The starting design is a 93-residue minibinder that lays its first strand alongside a strand of its target, a glutaredoxin domain-containing protein from Methanothrix.

Target sequence: MMERRALPGQILREDKMRKNILYAKRDCENGKRLARLLERAKLKFEKRDLESNEAISQLKSLGICSITSPVLLMDDNPIRFLDSSCFRTIGDKDLLAMIR

Starting design: GPLTPQEYAAEFAERLRKAYRKKGIKIRVRMPISPDENGIVMVGPMVSLAPGSKKVKDKSEMEAIYREAFEAFRKEFPESSKHIPPEPNVSLN

Computed backbone of the complex, before any changes:
Amino acid sequence: MMERRALPGQILREDKMRKNILYAKRDCENGKRLARLLERAKLKFEKRDLESNEAISQLKSLGICSITSPVLLMDDNPIRFLDSSCFRTIGDKDLLAMIR
Amino acid sequence: GPLTPQEYAAEFAERLRKAYRKKGIKIRVRMPISPDENGIVMVGPMVSLAPGSKKVKDKSEMEAIYREAFEAFRKEFPESSKHIPPEPNVSLN
Repeated sequence: MMERRALPGQILREDKMRKNILYAKRDCENGKRLARLLERAKLKFEKRDLESNEAISQLKSLGICSITSPVLLMDDNPIRFLDSSCFRTIGDKDLLAMIR
Repeated sequence: GPLTPQEYAAEFAERLRKAYRKKGIKIRVRMPISPDENGIVMVGPMVSLAPGSKKVKDKSEMEAIYREAFEAFRKEFPESSKHIPPEPNVSLN
């Protein structure tokens, strides 16, 4: 099914030098899993320690209400994010679709 | 072809900003993403007032603008709209 496309002013895929920030606790297996997926997708990212009060305050300031490890922030337009609830129910293929 | 999650999130967010701006309202949009029960990627726009916006006392006005923008988006992007909730998540902090 072909959708009509009107994408003026939209940031296109070729401009995907977006900033990715992975917030995770030090020993979080899902955080490590997500880091490996980001590396496989060749997406640059910064890690931040979710055990710090500063990281928790940063996420709360963005309106992220449930803060459990991990959280991936994708500084797109608009800002996108996924939290830990996604990791219990989906596989790596679907995670890659979310982060690209 | 169909829009990717990044593309339909960005397109809908821009249409939301435009719809609210026509009413003198500046918004901030954030996009939690998650799978639905079938593993399909969904966005769940969070809409709040941005700095410099006129004050809005009633969520129903914000929700009405969202619903109108969603219906226009659904007509133009019927497949992509399946990944966006028809009901808004609005905050009037």

Binder Met31 and Ile33 hydrogen-bond, backbone to backbone, with the target's Ile79 to Phe81 stretch, and the Ile33 side chain rests against target Met74, Arg80, Leu82 and Met98. The binder's first helix adds contacts with target Asn77, Pro78 and Arg80. All structures and binding effects here, however plausible, are computed rather than measured.

Each design makes substitutions in the best binder so far, called the incumbent.

## Design 1: R30A

Binder Arg30, in the first strand, lies against target Leu62 and hydrogen-bonds to its backbone. Is the R30A variant worse at binding than the starting design? No, it is predicted to be better, and it becomes the incumbent.

The binder shifts, setting Ala30 against target Ile79 and Phe81, while binder Arg28 takes over at Leu62 and hydrogen-bonds to target Ser61. The gain may owe more to this new seating than to alanine itself.

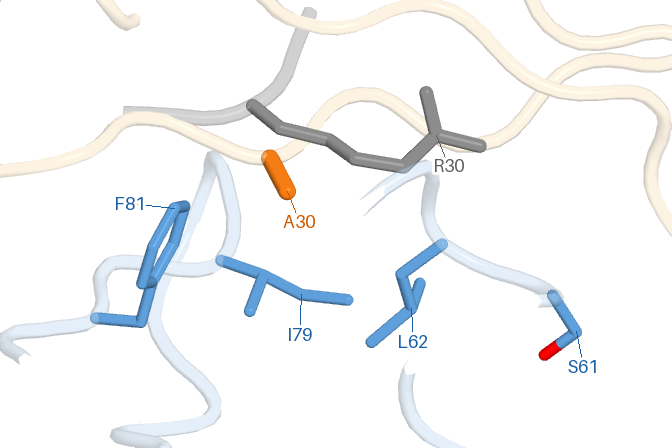
R30A near target Ser61, Leu62, Ile79 and Phe81, with the old side chain gray, the new one orange and target residues blue. Here and below, any dashes link polar atoms that lie close in one sampled model; the text follows the consensus of the predictions, so the two can differ.

## Design 2: M31L

Binder Met31 pairs with the target strand and leans on target Pro78. Would M31L be preferred over the incumbent? No, the incumbent is predicted to bind far better.

The variant finds no dependable placement. Leucine branches where methionine is slender and flexible, so it may fit too awkwardly for the strands to pair.

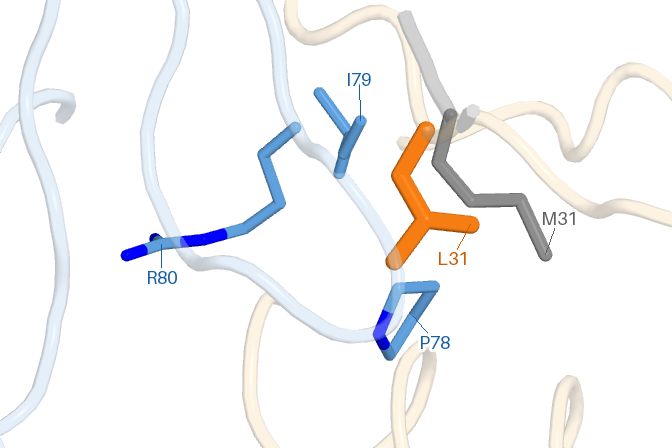
M31L beside target Pro78, Ile79 and Arg80.

## Design 3: A10T/S48M

Binder Ala10, in the first helix, grazes target Gln10, Asn77 and Pro78. Binder Ser48, in the second strand, touches target Leu62 and hydrogen-bonds to the Ser61 backbone. Is this a worse binder after A10T/S48M? Yes, it is predicted to bind far worse.

No clear binding arrangement emerges. Lost hydrogen bonding or crowding by either larger side chain could be responsible.

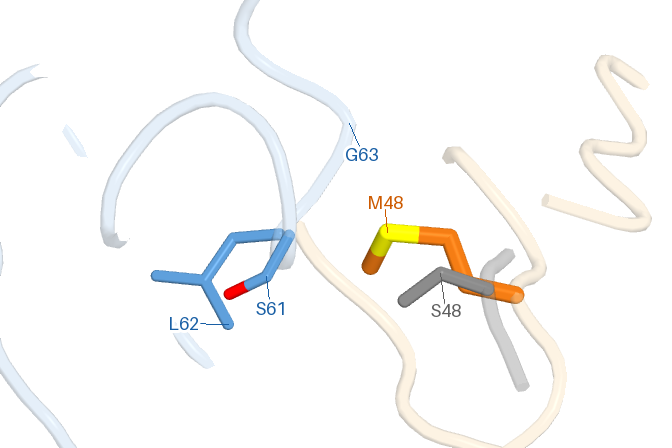
S48M beside target Ser61, Leu62 and Gly63.

## Design 4: M42L

Binder Met42, in the second strand, rests on target Arg80. True or false: M42L would boost affinity? False; predicted affinity stays about level, and methionine is kept.

Leucine also reaches Arg80, suggesting that either nonpolar side chain can cover the arginine's hydrocarbon stem.

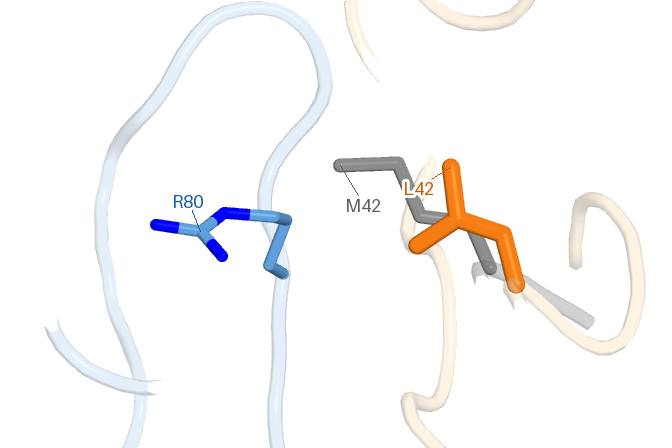
M42L beside target Arg80.

## Design 5: M42E

M42E puts a negative charge at that same contact with target Arg80. A colleague asks how it compares with the incumbent; what is your opinion? It is predicted to bind more poorly.

A salt bridge might seem likely, but glutamate makes no lasting target contact. It apparently gives up packing for nothing in return.

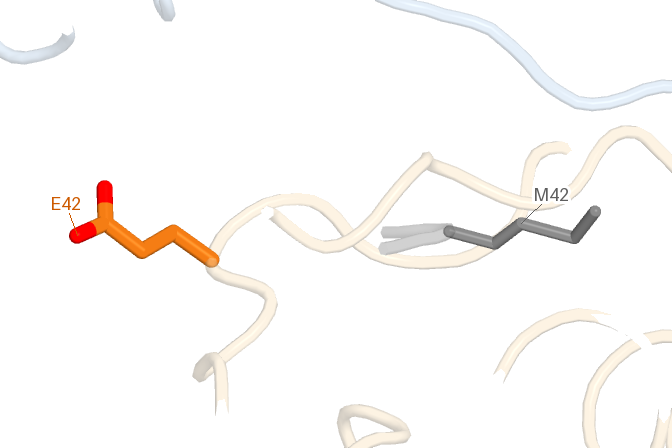
M42E, with the old binder laid onto the new pose and no target residue near enough to draw.

## Design 6: G1V/S91L

Binder Gly1 brushes target Met2, Glu3 and Arg4, while binder Ser91, in the third strand, skims target Lys60 and Gly63. What is the verdict on G1V/S91L? Detrimental, according to the prediction.

The variant cannot be placed reliably, and such faint original contacts do not explain why.

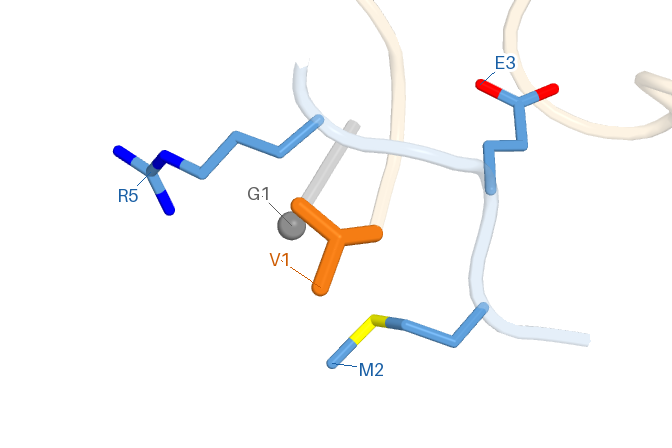
G1V near target Met2, Glu3 and Arg5, with the variant laid onto the earlier design's pose.

## Design 7: S80N

Binder Ser80, in the third helix, hydrogen-bonds to target Glu3. Is the S80N variant worse at binding than the incumbent? No, it is predicted to be roughly equivalent, and serine stays.

Asn80 lets go of Glu3, as do binder Phe77 and Glu79, so this patch probably contributes little.

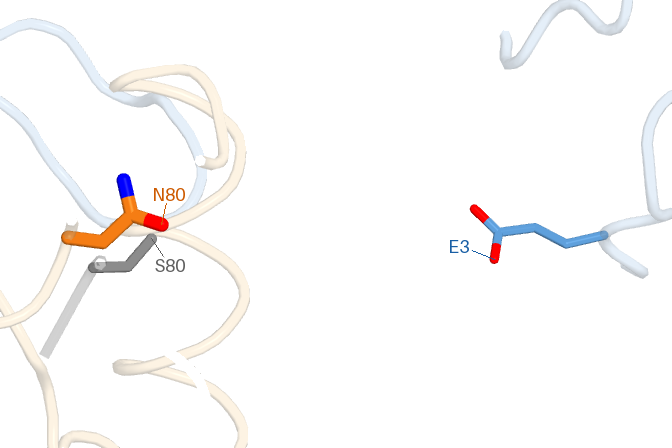
S80N beside target Glu3.

## Design 8: A13L/A30M

Binder Ala13, in the first helix, sits on target Pro78, and binder Ala30 on target Ile79 and Phe81. Would A13L/A30M be preferred for engaging the target? No, the incumbent is expected to bind far better.

No convincing complex forms. Extra bulk near the paired strands may hold the partners apart, though neither substitution can be blamed alone.

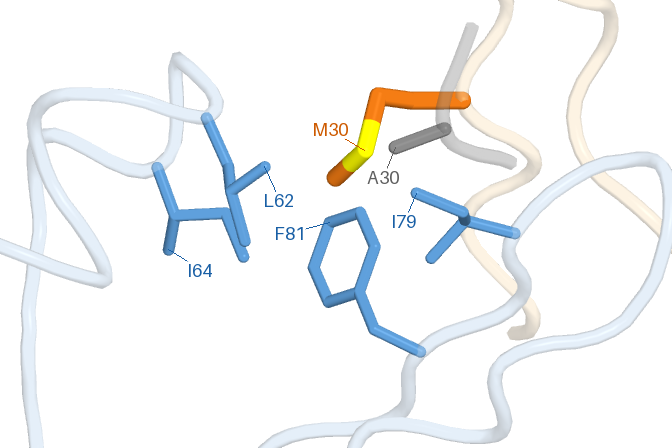
A30M among target Leu62, Ile64, Ile79 and Phe81.

## Design 9: I33L

Binder Ile33 nestles among target Met74, Arg80, Leu82 and Met98. Is this a worse binder after I33L? No, modelled binding is about the same, and isoleucine is retained.

Leucine loses Met74 and Leu82 but keeps the other two and the backbone bond to target Phe81. A similar hydrophobic side chain seems sufficient.

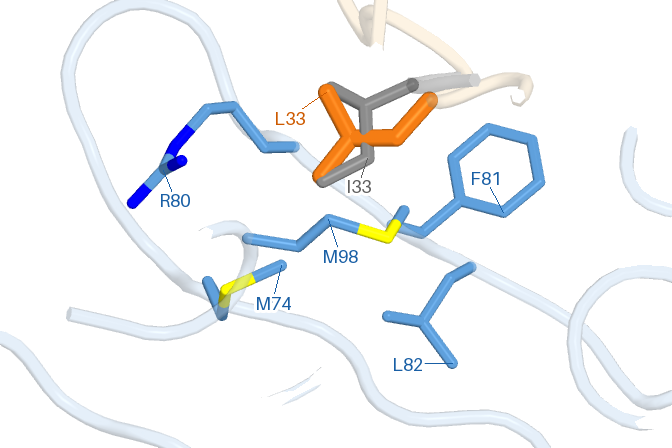
I33L among target Met74, Arg80, Phe81, Leu82 and Met98.

## Design 10: E11K

Binder Glu11, in the first helix, touches target Leu7. True or false: the charge reversal E11K would raise affinity? False; computed affinity is essentially unchanged, and the incumbent stands.

Lysine makes no persistent contact, which suggests that the Leu7 contact is dispensable.

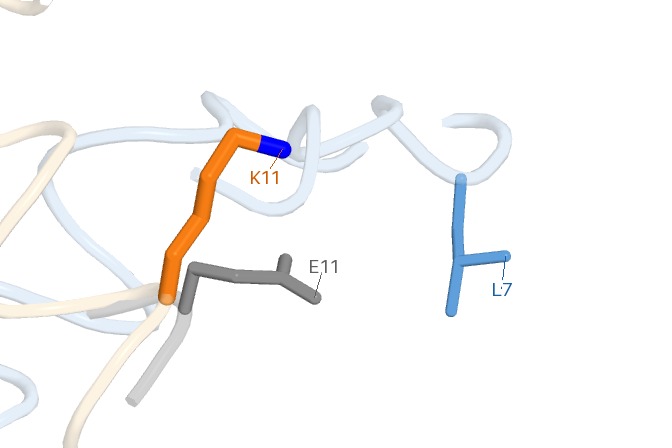
E11K near target Leu7.

## Design 11: G1R/A13M

Binder Gly1 lightly touches the target's N-terminus, and binder Ala13 meets target Pro78. If a colleague asks whether G1R/A13M binds more strongly or more poorly, what would you say? More poorly, by prediction.

Arg1 finds no stable partner. Met13 still meets Pro78, but the binder shifts and its Ala9, Ala30 and Ile40 lose contacts. Bulk at position 13 is a plausible cause, though it is not tested alone.

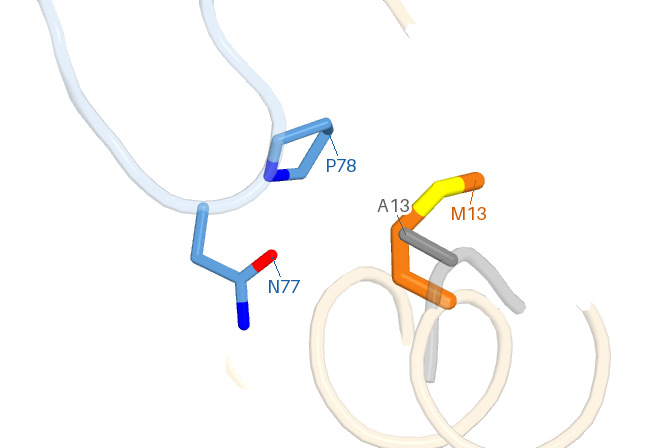
A13M beside target Asn77 and Pro78.

## Design 12: M46Q/E76V

Binder Met46, in the second strand, covers target Gly63, Ile64 and Phe81; binder Glu76, in the second helix, has no regular target contact. What is the verdict on M46Q/E76V? Detrimental to predicted binding.

Gln46 keeps only Phe81, and Val76 gains no partner. A polar amide probably suits this nonpolar patch less well, although an effect of E76V cannot be excluded.

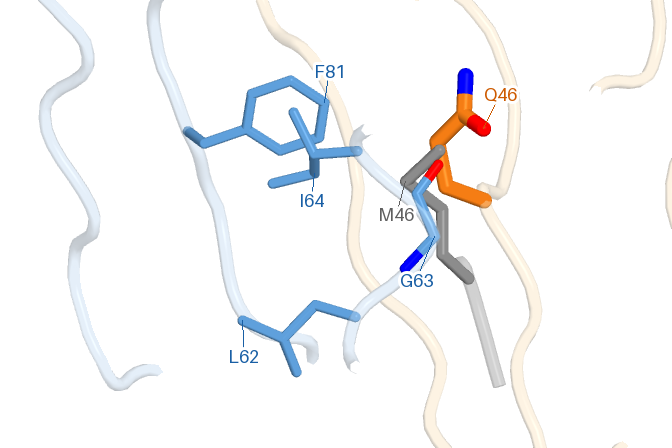
M46Q near target Leu62, Gly63, Ile64 and Phe81.

## Design 13: P32H

Binder Pro32 lies between the strand-pairing residues, against target Phe81. Is the P32H variant worse at binding? No, it is predicted to be far better, and it becomes the incumbent.

Histidine keeps the Phe81 contact and hydrogen-bonds to target Asp83. The binder resettles, bringing its Pro5, Met31 and Pro35 onto target Met98, Arg80 and Ser85, respectively, while its Arg28 leaves target Ser61 and Leu62. A ring that can both pack and donate a hydrogen bond likely suits these adjacent aromatic and acidic residues.

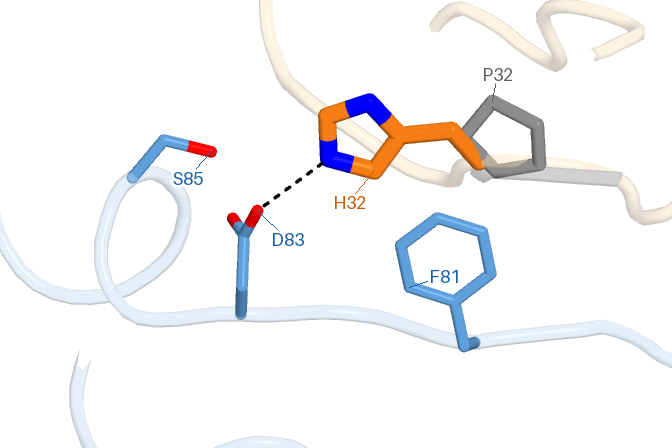
P32H beside target Phe81, Asp83 and Ser85.

## Design 14: V29G/P35E

In the binder's first strand, Val29 grazes target Pro78 and Ile79, and Pro35 rests on target Ser85, Cys86 and Ile90. Would V29G/P35E be preferred over the incumbent? No, the incumbent's predicted binding is far better.

Glu35 forms hydrogen bonds with target Ser85 and Arg88 through Ile90, but the binder moves and its first helix loses target Asn77, Pro78 and Met98. The new bonds may not repay that loss, and glycine may also loosen the strand.

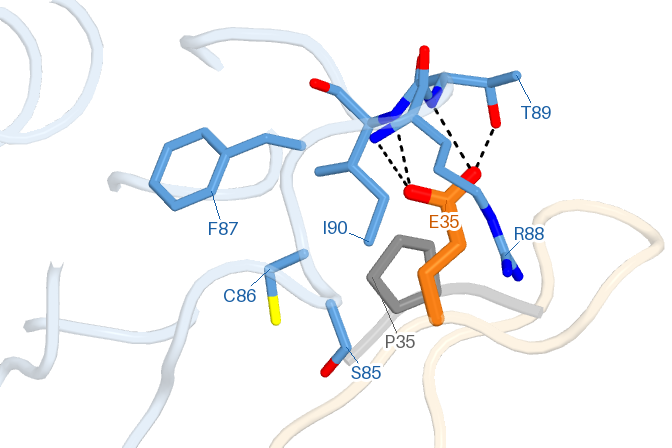
P35E near target Ser85 through Ile90, with the old binder laid onto the new pose.

## Design 15: A30R/S34F

Binder Ala30 now only skims target Ile79 and Phe81, and Ser34 on the same strand brushes target Ser85 and Cys86. Is this a worse binder after A30R/S34F? No, it is predicted to bind better, and both substitutions carry forward.

Arg30 regains its packing and hydrogen bond with target Leu62, while Phe34 lightly touches target Ser85, Cys86 and Ile90. Arginine may be useful again because binder Arg28 has vacated Leu62, but its share of the gain cannot be separated from that of Phe34.

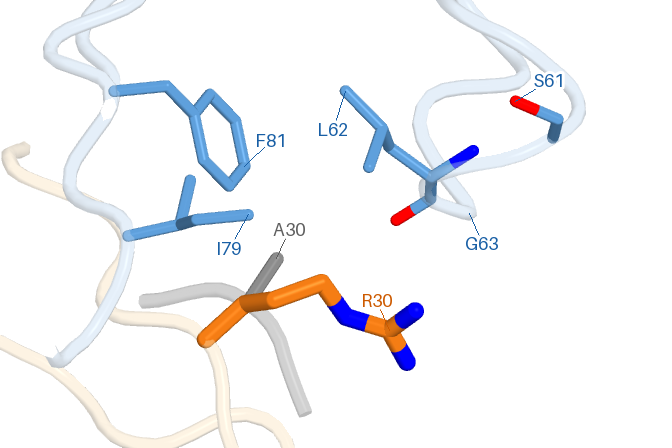
A30R near target Ser61, Leu62, Gly63, Ile79 and Phe81.

## Design 16: A10D

Binder Ala10 sits just within reach of target Asn77 and Pro78. True or false: A10D would boost affinity? False; predicted affinity goes down.

The contacts are unchanged and offer no explanation. One possibility is the cost of partly burying an unpaired charge.

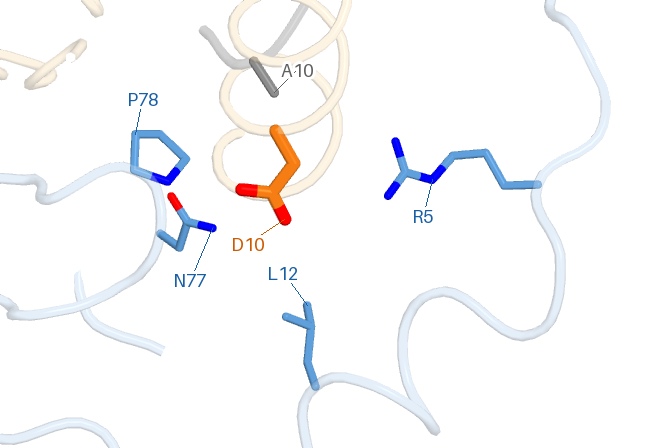
A10D near target Arg5, Leu12, Asn77 and Pro78.

## Design 17: T4E/P5M

Binder Thr4, in a loop, has no lasting target contact, while Pro5 in the adjoining helix meets target Met98. How would you advise a colleague weighing T4E/P5M against the incumbent? The variant is predicted to bind far more poorly.

Neither new side chain holds the target, and in the shifted complex binder Ala13 and Arg17 lose target Pro78 and Asn77. Proline's rigidity may help position the helix, though T4E could also matter.

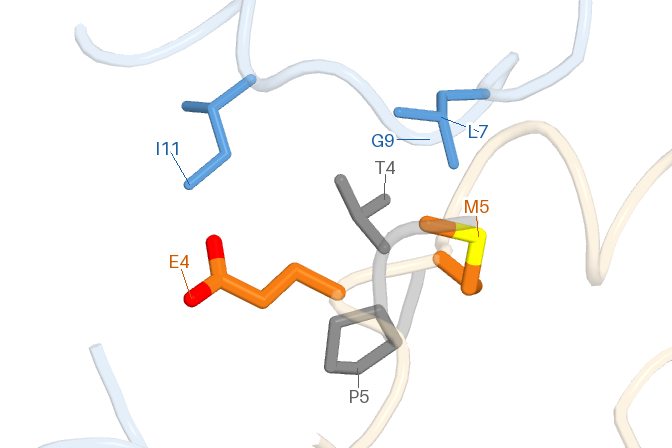
T4E/P5M near target Leu7, Gly9 and Ile11, with the old binder laid onto the new pose.

## Design 18: I33H

Binder Ile33 now lies against target Phe81, Leu82 and Met98. What is the verdict on I33H? Detrimental, as modelled.

Histidine preserves the backbone pairing and adds a hydrogen bond to target Arg80. Since leucine is tolerated here, the likely trouble is a polar ring in a largely hydrophobic site.

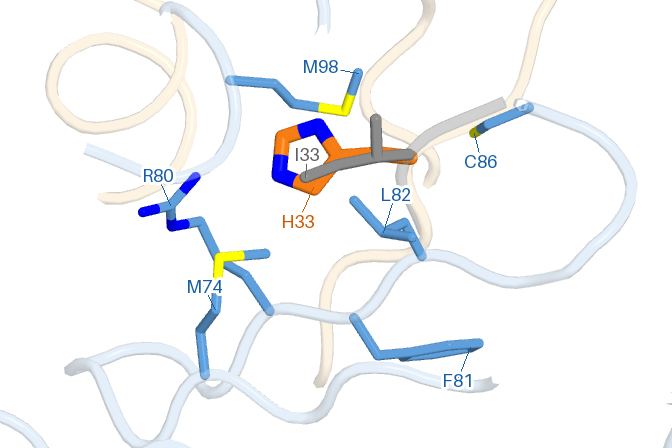
I33H among target Met74, Arg80, Phe81, Leu82, Cys86 and Met98.

## What the target wants

The best binder is design 15, predicted to bind far better than the start and with a well-defined modelled interface. Because position 30 returns to arginine, its net change is P32H/S34F.

Final design: GPLTPQEYAAEFAERLRKAYRKKGIKIRVRMHIFPDENGIVMVGPMVSLAPGSKKVKDKSEMEAIYREAFEAFRKEFPESSKHIPPEPNVSLN

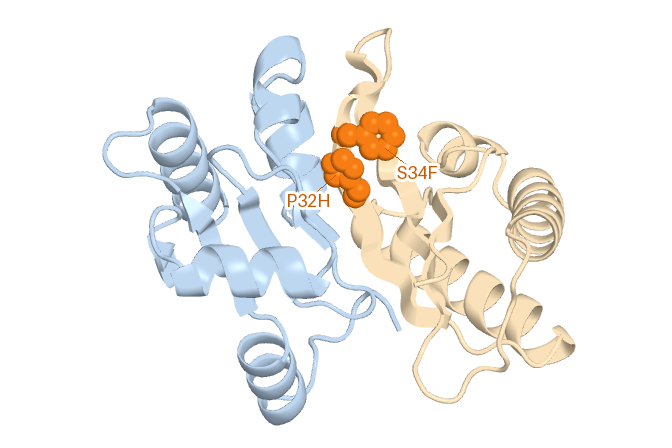
The final complex, with the target pale blue, the binder pale orange and side chains that differ from the start as orange spheres.

The predictions favor a binder strand that pairs with target Ile79 and Phe81 through positions 31 and 33. They favor flexible methionine at 31, histidine at 32 to span target Phe81 and Asp83, and isoleucine or leucine at 33 against target Met98. Binder position 30 depends on the seating: alanine is preferred at first, while arginine, together with Phe34, is preferred once His32 is present.

Around that strand, the predictions favor keeping nonpolar residues at binder positions 35, 42 and 46, and keeping the first helix seated with Pro5, small alanines at 10 and 13, and Arg17 bonded to target Asn77. Several of these preferences rest on paired substitutions or contacts alone and are less certain. The clearest things to avoid in the binder are leucine at 31, histidine at 33 and acidic side chains at 10 or 42. Extra hydrogen bonds appear to help only when the hydrophobic fit and the helix contacts survive.